An arginine on a loop of the target offers a binder both a positive charge to pair with and a long side chain to lie against. The target is an SH3-like domain-containing protein from Lactobacillaceae, possibly a single domain of it, and the binder is a 79-residue minibinder. Nothing here is measured, and all structures and effects on binding are computed predictions.

Target sequence: MTSASTMTANASGNSYNGDTITVEEINLTKRSNGIEYTYAEVYDSTAKKTYWIDQRAILASISSQTTVNYQATINDSARSDKTYSAPALSSWSSLTGSTNSYDGDKVTVIASAVTTRGNGTSYTYLEVKYGSLTFWIDSRAVLAQITSSIIENYSAVIEEGNRTDGIYTNGPALT

Starting binder sequence: QVHYDPALTEIQRREVLQAMDEAGIDTRDFTAVKEPNGDIYVLSDGRIYFFNEQEDKLVPLPAGVDRDALLRRFEEVAR

Co-folded model of the target and the binder:
Amino acid sequence: MTSASTMTANASGNSYNGDTITVEEINLTKRSNGIEYTYAEVYDSTAKKTYWIDQRAILASISSQTTVNYQATINDSARSDKTYSAPALSSWSSLTGSTNSYDGDKVTVIASAVTTRGNGTSYTYLEVKYGSLTFWIDSRAVLAQITSSIIENYSAVIEEGNRTDGIYTNGPALT
Amino acid sequence: QVHYDPALTEIQRREVLQAMDEAGIDTRDFTAVKEPNGDIYVLSDGRIYFFNEQEDKLVPLPAGVDRDALLRRFEEVAR
Repeated sequence: MTSASTMTANASGNSYNGDTITVEEINLTKRSNGIEYTYAEVYDSTAKKTYWIDQRAILASISSQTTVNYQATINDSARSDKTYSAPALSSWSSLTGSTNSYDGDKVTVIASAVTTRGNGTSYTYLEVKYGSLTFWIDSRAVLAQITSSIIENYSAVIEEGNRTDGIYTNGPALT
Repeated sequence: QVHYDPALTEIQRREVLQAMDEAGIDTRDFTAVKEPNGDIYVLSDGRIYFFNEQEDKLVPLPAGVDRDALLRRFEEVAR
């Protein structure tokens, strides 16, 4: 697209896949139905060309990555996450399957990565090992983990006062 | 009527609207909620959608969601 204001596409964004670009301007463009879309003006140093493209076509970056080693249980039943060969940097990232297929399965988490999109939104992805398989999933697809437990035996009294706490039958691996 | 959970950021509201527009879902009458874990759901015309943030898409309600609890959340936000 040579100009976001015209909304007339000059070429497919796919022609520029893989190119290194510099983001020079961000516009919100309100369509006739009132819905705002975000476009970036970029200089493409490979194509030596300036053009506007939907901001979502610009890959996210990995802002941090850490090696870890812990066990987790997958539960993606309240979500519809895909599995990935690397932390997902775009909405069209290569899909390797569905995280739902592993619901209830125990995996070893071997890495954690944070991705940051051009609009500042961040997501945390976990690299998991399941037998000989290795793949990345959204961090919200695993059950909360109890990181420590101490057995105690003493008497006490419950008083909520102005609090509104829930009670749980299976421990606090919830959220 | 459009109702947004106050917990939704301006960016999230725009992303939800874009996903609705691209899916052909009526953008003039819906309620959007954000659960404590950050998951976003949309109720429009009696149908509930999950917003898959990574794909920038609304998808059918996942099977593991407590629909009745979510409906109460929608009513709360739309009040």

That arginine is Arg79. In the starting model, binder strands 3 and 4 and the loop after strand 5 gather around it and its neighbours. Binder helix 1 lies along target Ile35 and Tyr37, while the loop after strand 4 reaches target Arg117, Tyr123 and Tyr125. Each trial alters the best design so far, called the incumbent.

Trial 1 swaps binder aspartate 21 to phenylalanine and threonine 27 to valine, and comes out far behind in the prediction. Asp21, on helix 1, hydrogen-bonds to target Asn33 and Tyr37, and both it and the loop residue Thr27 rest against target Ile35. The variant cannot be placed reliably on the target. Lost polar bonds or the bulk of the ring could be responsible, but the swaps cannot be judged separately.

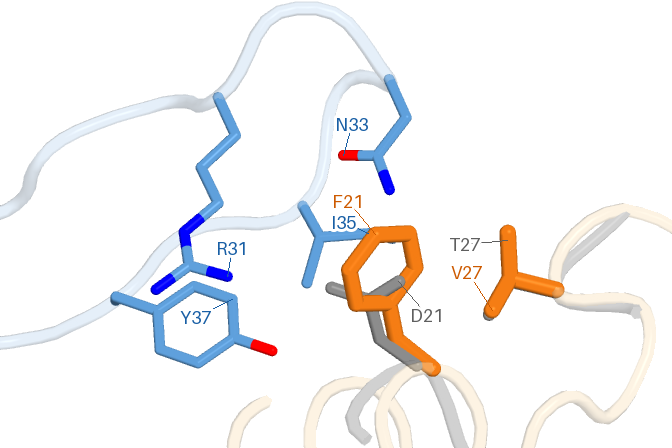
Aspartate 21 to phenylalanine and threonine 27 to valine, overlaid on the earlier pose near target Asn33, Ile35 and Tyr37, with old side chains gray, new ones orange and target residues blue. Dashes in these pictures mark polar contacts in a single prediction; the description keeps to bonds found in a majority of the models.

Trial 2, aspartate 39 to glutamate, gives a better predicted binder, which becomes the incumbent. On strand 3, Asp39 forms salt bridges with target Arg79 and Arg140. Glu39 keeps the bridge and packing with Arg79 but lets go of Arg140, while binder Asn37 now lies against Arg140 and hydrogen-bonds to its backbone. The extra methylene may let the acid reach Arg79 from a position that better suits the adjoining loop.

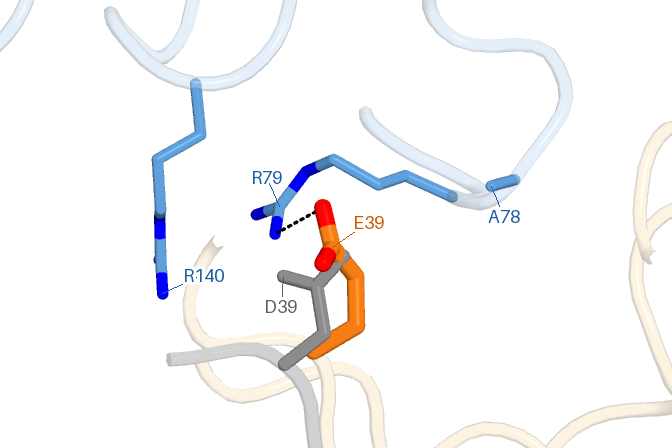
Aspartate 39 to glutamate, beside target Ala78, Arg79 and Arg140.

In trial 3, phenylalanine 50 to leucine, predicted affinity is much lower. Either side chain, projecting from strand 4, meets target Arg79 and Ser80, but with leucine binder Asn37 loses its hold on target Arg140. A flat aromatic ring probably supports the target loop better than a smaller, branched group does, although the unchanged partners alone do not explain so large a drop.

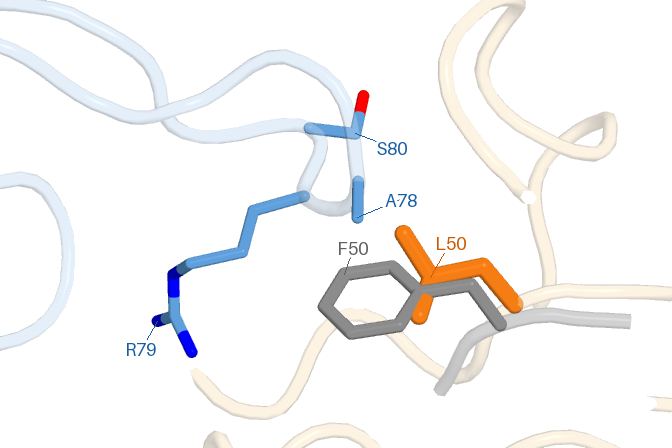
Phenylalanine 50 to leucine, with target Ala78, Arg79 and Ser80.

Trial 4 changes glutamate 53 to tryptophan and is a far poorer predicted binder. Glu53, in the loop after strand 4, pairs with target Arg140, leans on and hydrogen-bonds to Tyr123, and bonds to Arg117 through its own backbone. With tryptophan, no dependable model of the complex emerges. The indole removes a complementary charge and may also be too large for the space.

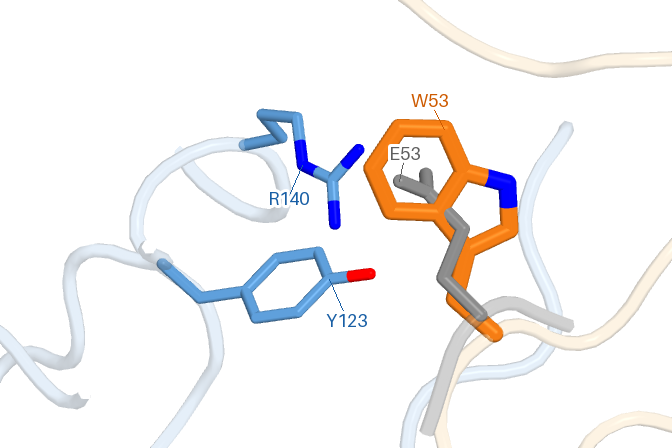
Glutamate 53 to tryptophan, near target Tyr123 and Arg140.

Trial 5 combines lysine 57 to glutamate with valine 59 to phenylalanine, and comes out behind in the prediction. Both positions are on strand 5, where Lys57 has no lasting partner and Val59 only grazes target Ser80. Glu57 brushes target Lys82 and Phe59 settles against Ser80. Binder Asn52 and Glu55 gain hydrogen bonds to target Asp81 and Tyr84, respectively, while Asn37 loses its bond to the Arg140 backbone. Added contacts evidently need not improve a design, and which swap carries the cost is unresolved.

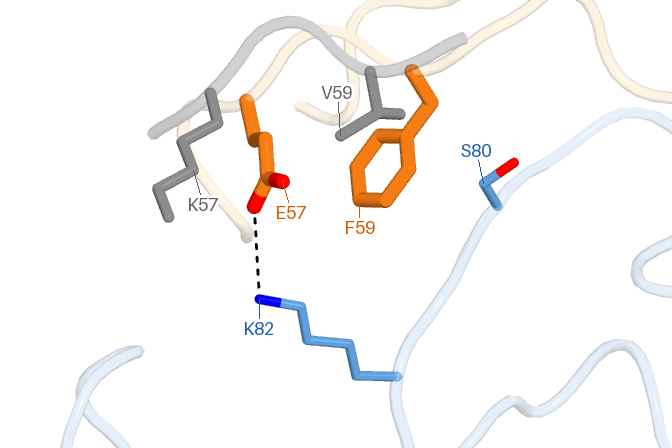
Lysine 57 to glutamate and valine 59 to phenylalanine, with target Ser80 and Lys82.

Trial 6, threonine 27 to methionine, leaves predicted affinity about level. Both side chains contact target Ile35, and elsewhere the salt bridge from binder Arg14 to target Glu36 disappears. A longer nonpolar group seems to add little at this loop position, and the incumbent keeps Thr27.

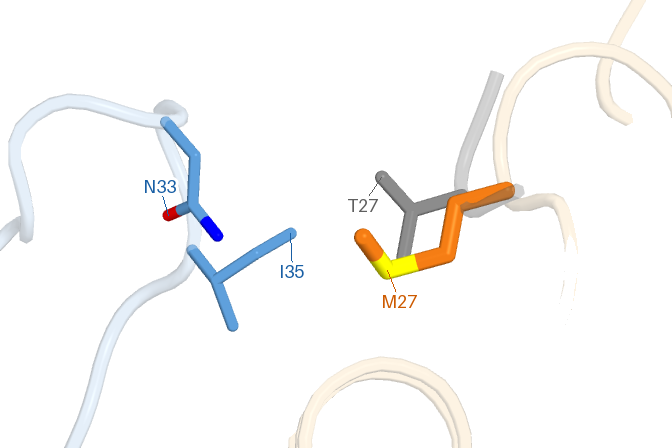
Threonine 27 to methionine, near target Asn33 and Ile35.

With proline 62 to lysine, trial 7 falls far behind in the prediction. Pro62, in the loop after strand 5, fits against target Ala78 and Arg79, whereas the lysine variant has no well-defined position on the target. Proline may hold this loop in shape, and lysine would both loosen it and bring a positive charge close to Arg79.

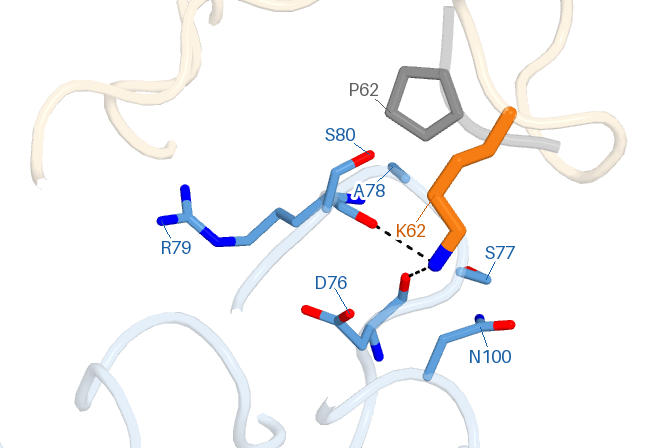
Proline 62 to lysine, beside the target stretch from Asp76 to Ser80.

Trial 8 returns glutamate 39 to aspartate and swaps arginine 67 to alanine, and predicted affinity is lower. Asp39 still forms a salt bridge with target Arg79 but no longer lies against it. Binder Asn37 parts from target Arg140, as does binder Glu22 from target Tyr37. Position 67, on helix 2, has no persistent target contact in either form. The result agrees with trial 2 in favoring the longer acid, though an indirect effect of Ala67 cannot be excluded.

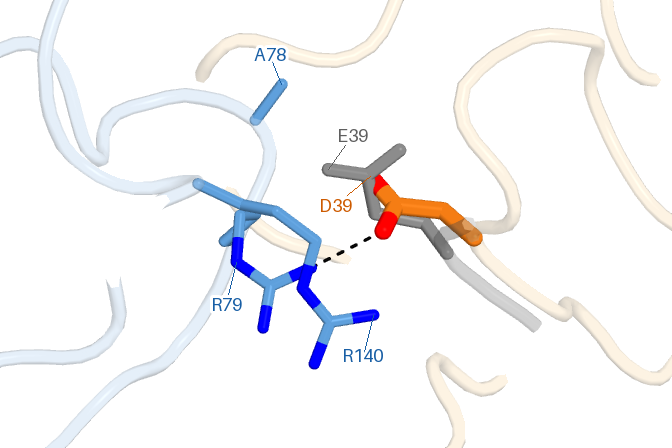
Glutamate 39 to aspartate, with target Ala78, Arg79 and Arg140.

Trial 9 pairs isoleucine 11 to lysine with asparagine 52 to phenylalanine, giving a much poorer predicted binder. Ile11, on helix 1, only skims target Asn119 and Thr121, while Asn52, on strand 4, hydrogen-bonds to the backbone of target Ser80. The variant's placement is too uncertain to read contacts from. A phenylalanine side chain cannot make that bond and could crowd the target loop, but the lysine may contribute too.

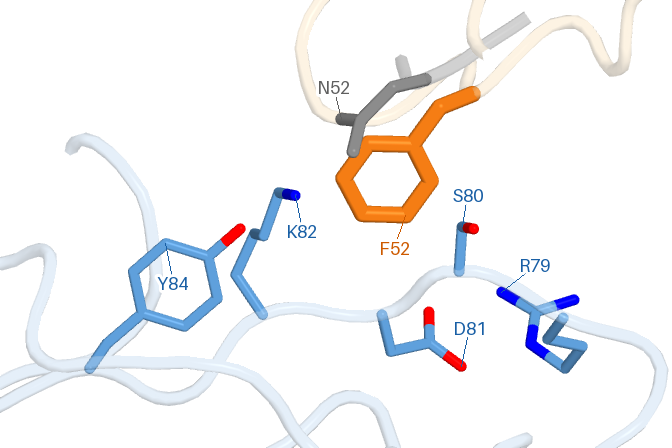
Asparagine 52 to phenylalanine, near target Arg79, Ser80, Asp81, Lys82 and Tyr84.

Trial 10, arginine 14 to isoleucine, roughly ties with the incumbent in the prediction and is not carried forward. From helix 1, Arg14 touches target Leu28 and Glu36 and forms a salt bridge with the latter. Ile14 retains only the packing against Glu36. The bridge therefore appears to be worth little, as is common for charge pairs that compete with water.

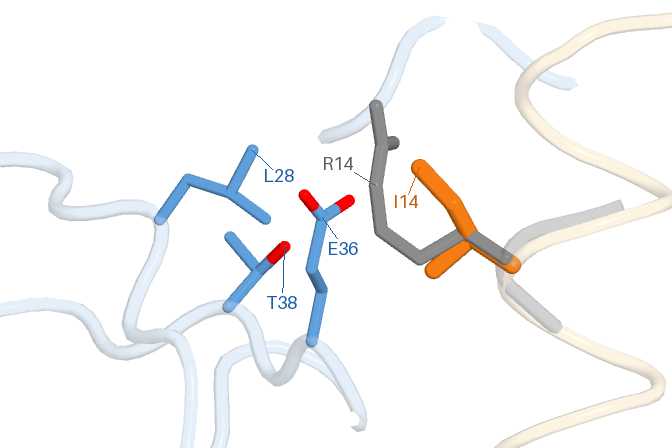
Arginine 14 to isoleucine, with target Leu28, Glu36 and Thr38.

Trial 11 shortens glutamine 54 to asparagine and comes out ahead in the prediction, making a new incumbent. Like Gln54, Asn54 sits against target Tyr125 and hydrogen-bonds to Tyr125 and Asp138. Its backbone also bonds to target Arg117, a contact present in the starting design but missing from the previous incumbent. Binder Asn37 gives up its packing against target Arg140. The shorter amide plausibly draws the binder loop closer while still satisfying its polar partners.

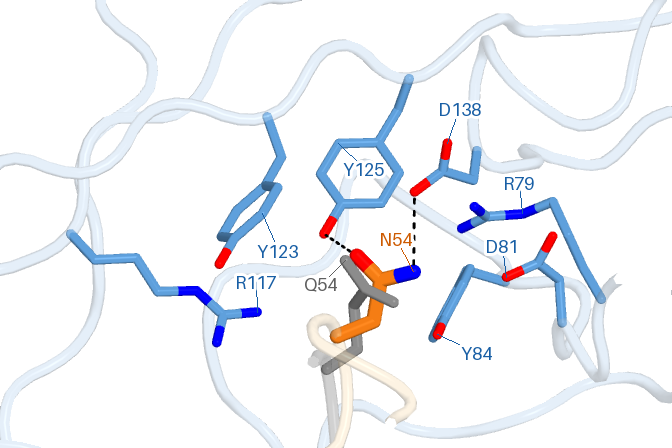
Glutamine 54 to asparagine, among target Arg117, Tyr123, Tyr125 and Asp138.

In trial 12, asparagine 54 to methionine, predicted affinity is far lower. Met54 lies against target Ala88 and Tyr123, and the hydrogen bonds to Arg117, Tyr125 and Asp138 are gone, along with that from binder Asn37 to target Arg140. Nonpolar packing apparently cannot replace this polar network.

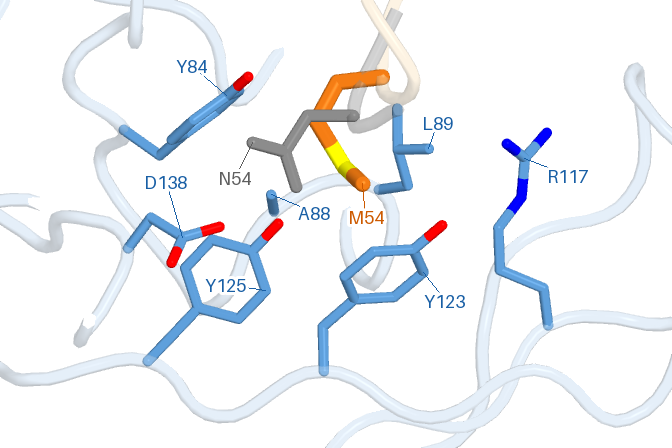
Asparagine 54 to methionine, with target Ala88, Arg117, Tyr123, Tyr125 and Asp138.

Trial 13 takes asparagine 54 to leucine and is also a far poorer predicted binder. No trustworthy bound arrangement is found. Leucine resembles asparagine in size and branching, but its side chain cannot hydrogen-bond to target Tyr125 or Asp138. Taken together, the variants at this position suggest that the amide matters most and that the shorter length refines its fit.

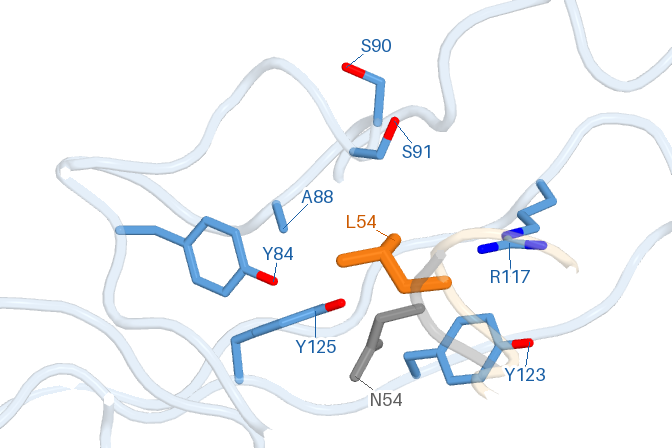
Asparagine 54 to leucine, near target Tyr84, Arg117, Tyr123 and Tyr125.

Tyrosine 41 to tryptophan puts trial 14 far behind in the prediction. Tyr41, on strand 3, hydrogen-bonds to the backbone of target Ala78. Trp41 makes only glancing contact there, and binder Asn37 loses its bond to target Arg140. Tryptophan is also an aromatic hydrogen-bond donor, but its ring nitrogen probably cannot take the place of the tyrosine hydroxyl.

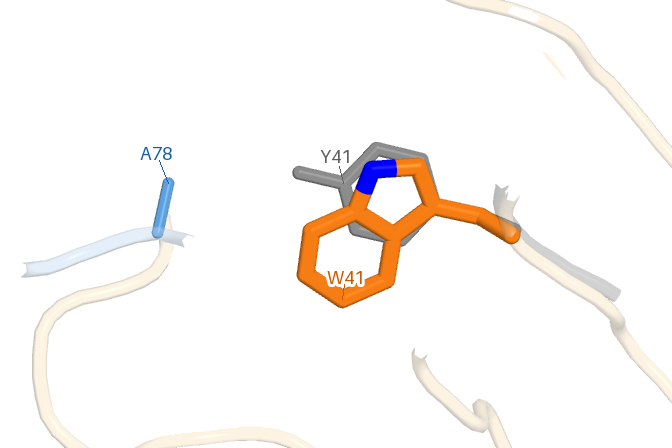
Tyrosine 41 to tryptophan, beside target Ala78.

Trial 15 swaps glutamine 18 to leucine and aspartate 56 to glutamate; predicted affinity is higher, and both swaps enter the incumbent. On helix 1, Gln18 hydrogen-bonds to the backbone of target Glu36 and touches Tyr37, whereas Leu18 nestles against Ile35, Tyr37 and Arg56. On the binder's strand 5, Glu56 keeps the packing against target Arg56 and Ser91 and trades a salt bridge with Arg117 for a hydrogen bond to Ser91. Binder Asp21 loses its bonds to target Asn33 and Tyr37, and binder Glu22 moves off Tyr37. Covering nonpolar surface may outweigh these losses, but neither swap is tested alone.

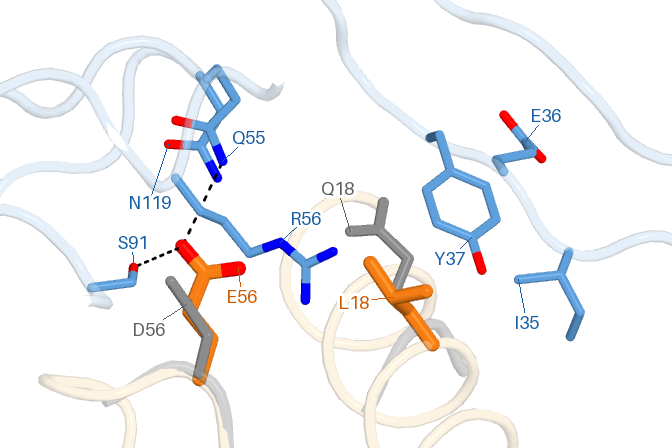
Glutamine 18 to leucine and aspartate 56 to glutamate, with target Ile35, Glu36, Tyr37, Arg56 and Ser91.

Trial 16, tyrosine 41 to asparagine, yields a much poorer predicted binder. The bond to the target Ala78 backbone vanishes, and Asn41 finds no stable partner on the target. Binder Leu18 also leaves target Ile35, and Asn37 loses its bond to Arg140. Asparagine is presumably too short, which together with the tryptophan result points to a need for both the reach and the geometry of tyrosine.

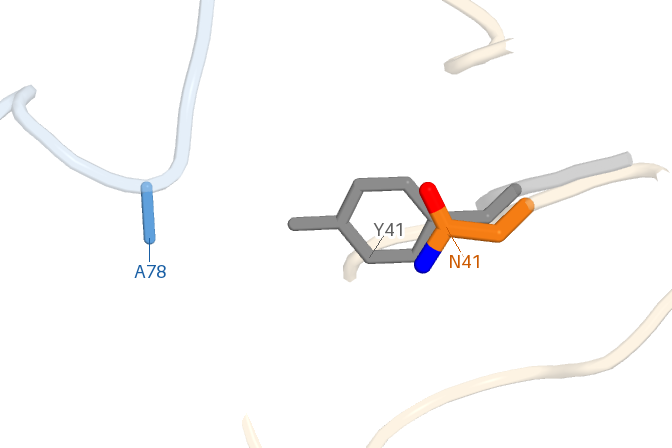
Tyrosine 41 to asparagine, beside target Ala78.

The best design overall is that of trial 15, a far better predicted binder than the start, with a confidently modelled interface. It carries glutamine 18 to leucine, aspartate 39 to glutamate, glutamine 54 to asparagine and aspartate 56 to glutamate.

Final binder sequence: QVHYDPALTEIQRREVLLAMDEAGIDTRDFTAVKEPNGEIYVLSDGRIYFFNENEEKLVPLPAGVDRDALLRRFEEVAR

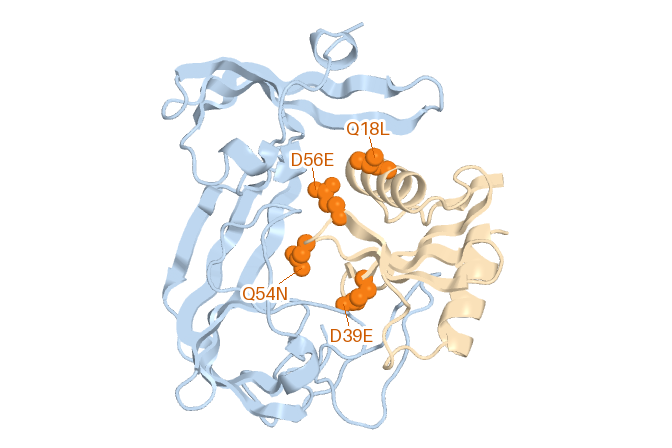
The whole final complex, with the target pale blue, the binder pale orange and side chains that differ from the start as orange spheres.

The predictions favor a binder that fits closely around the target loop bearing Arg79. That means glutamate at binder position 39 to pair with the arginine, tyrosine at 41 to reach the Ala78 backbone, and phenylalanine at 50 and proline at 62 to lie against the loop. Binder Asn52 and Asn37 add hydrogen bonds to the target backbone, though neither is tested alone. The loop after strand 4 is best kept polar, with an acid at 53 facing target Arg140 and a short amide at 54 for Tyr125 and Asp138. Leucine at 18, over target Ile35 and Tyr37, and glutamate at 56, beside Ser91, are favored as a pair, while positions 14 and 27 tolerate the single swaps tried. The predictions argue against nonpolar side chains at 54, tryptophan at 53, lysine at 62, leucine at 50, and bulkier or shorter substitutes for Tyr41.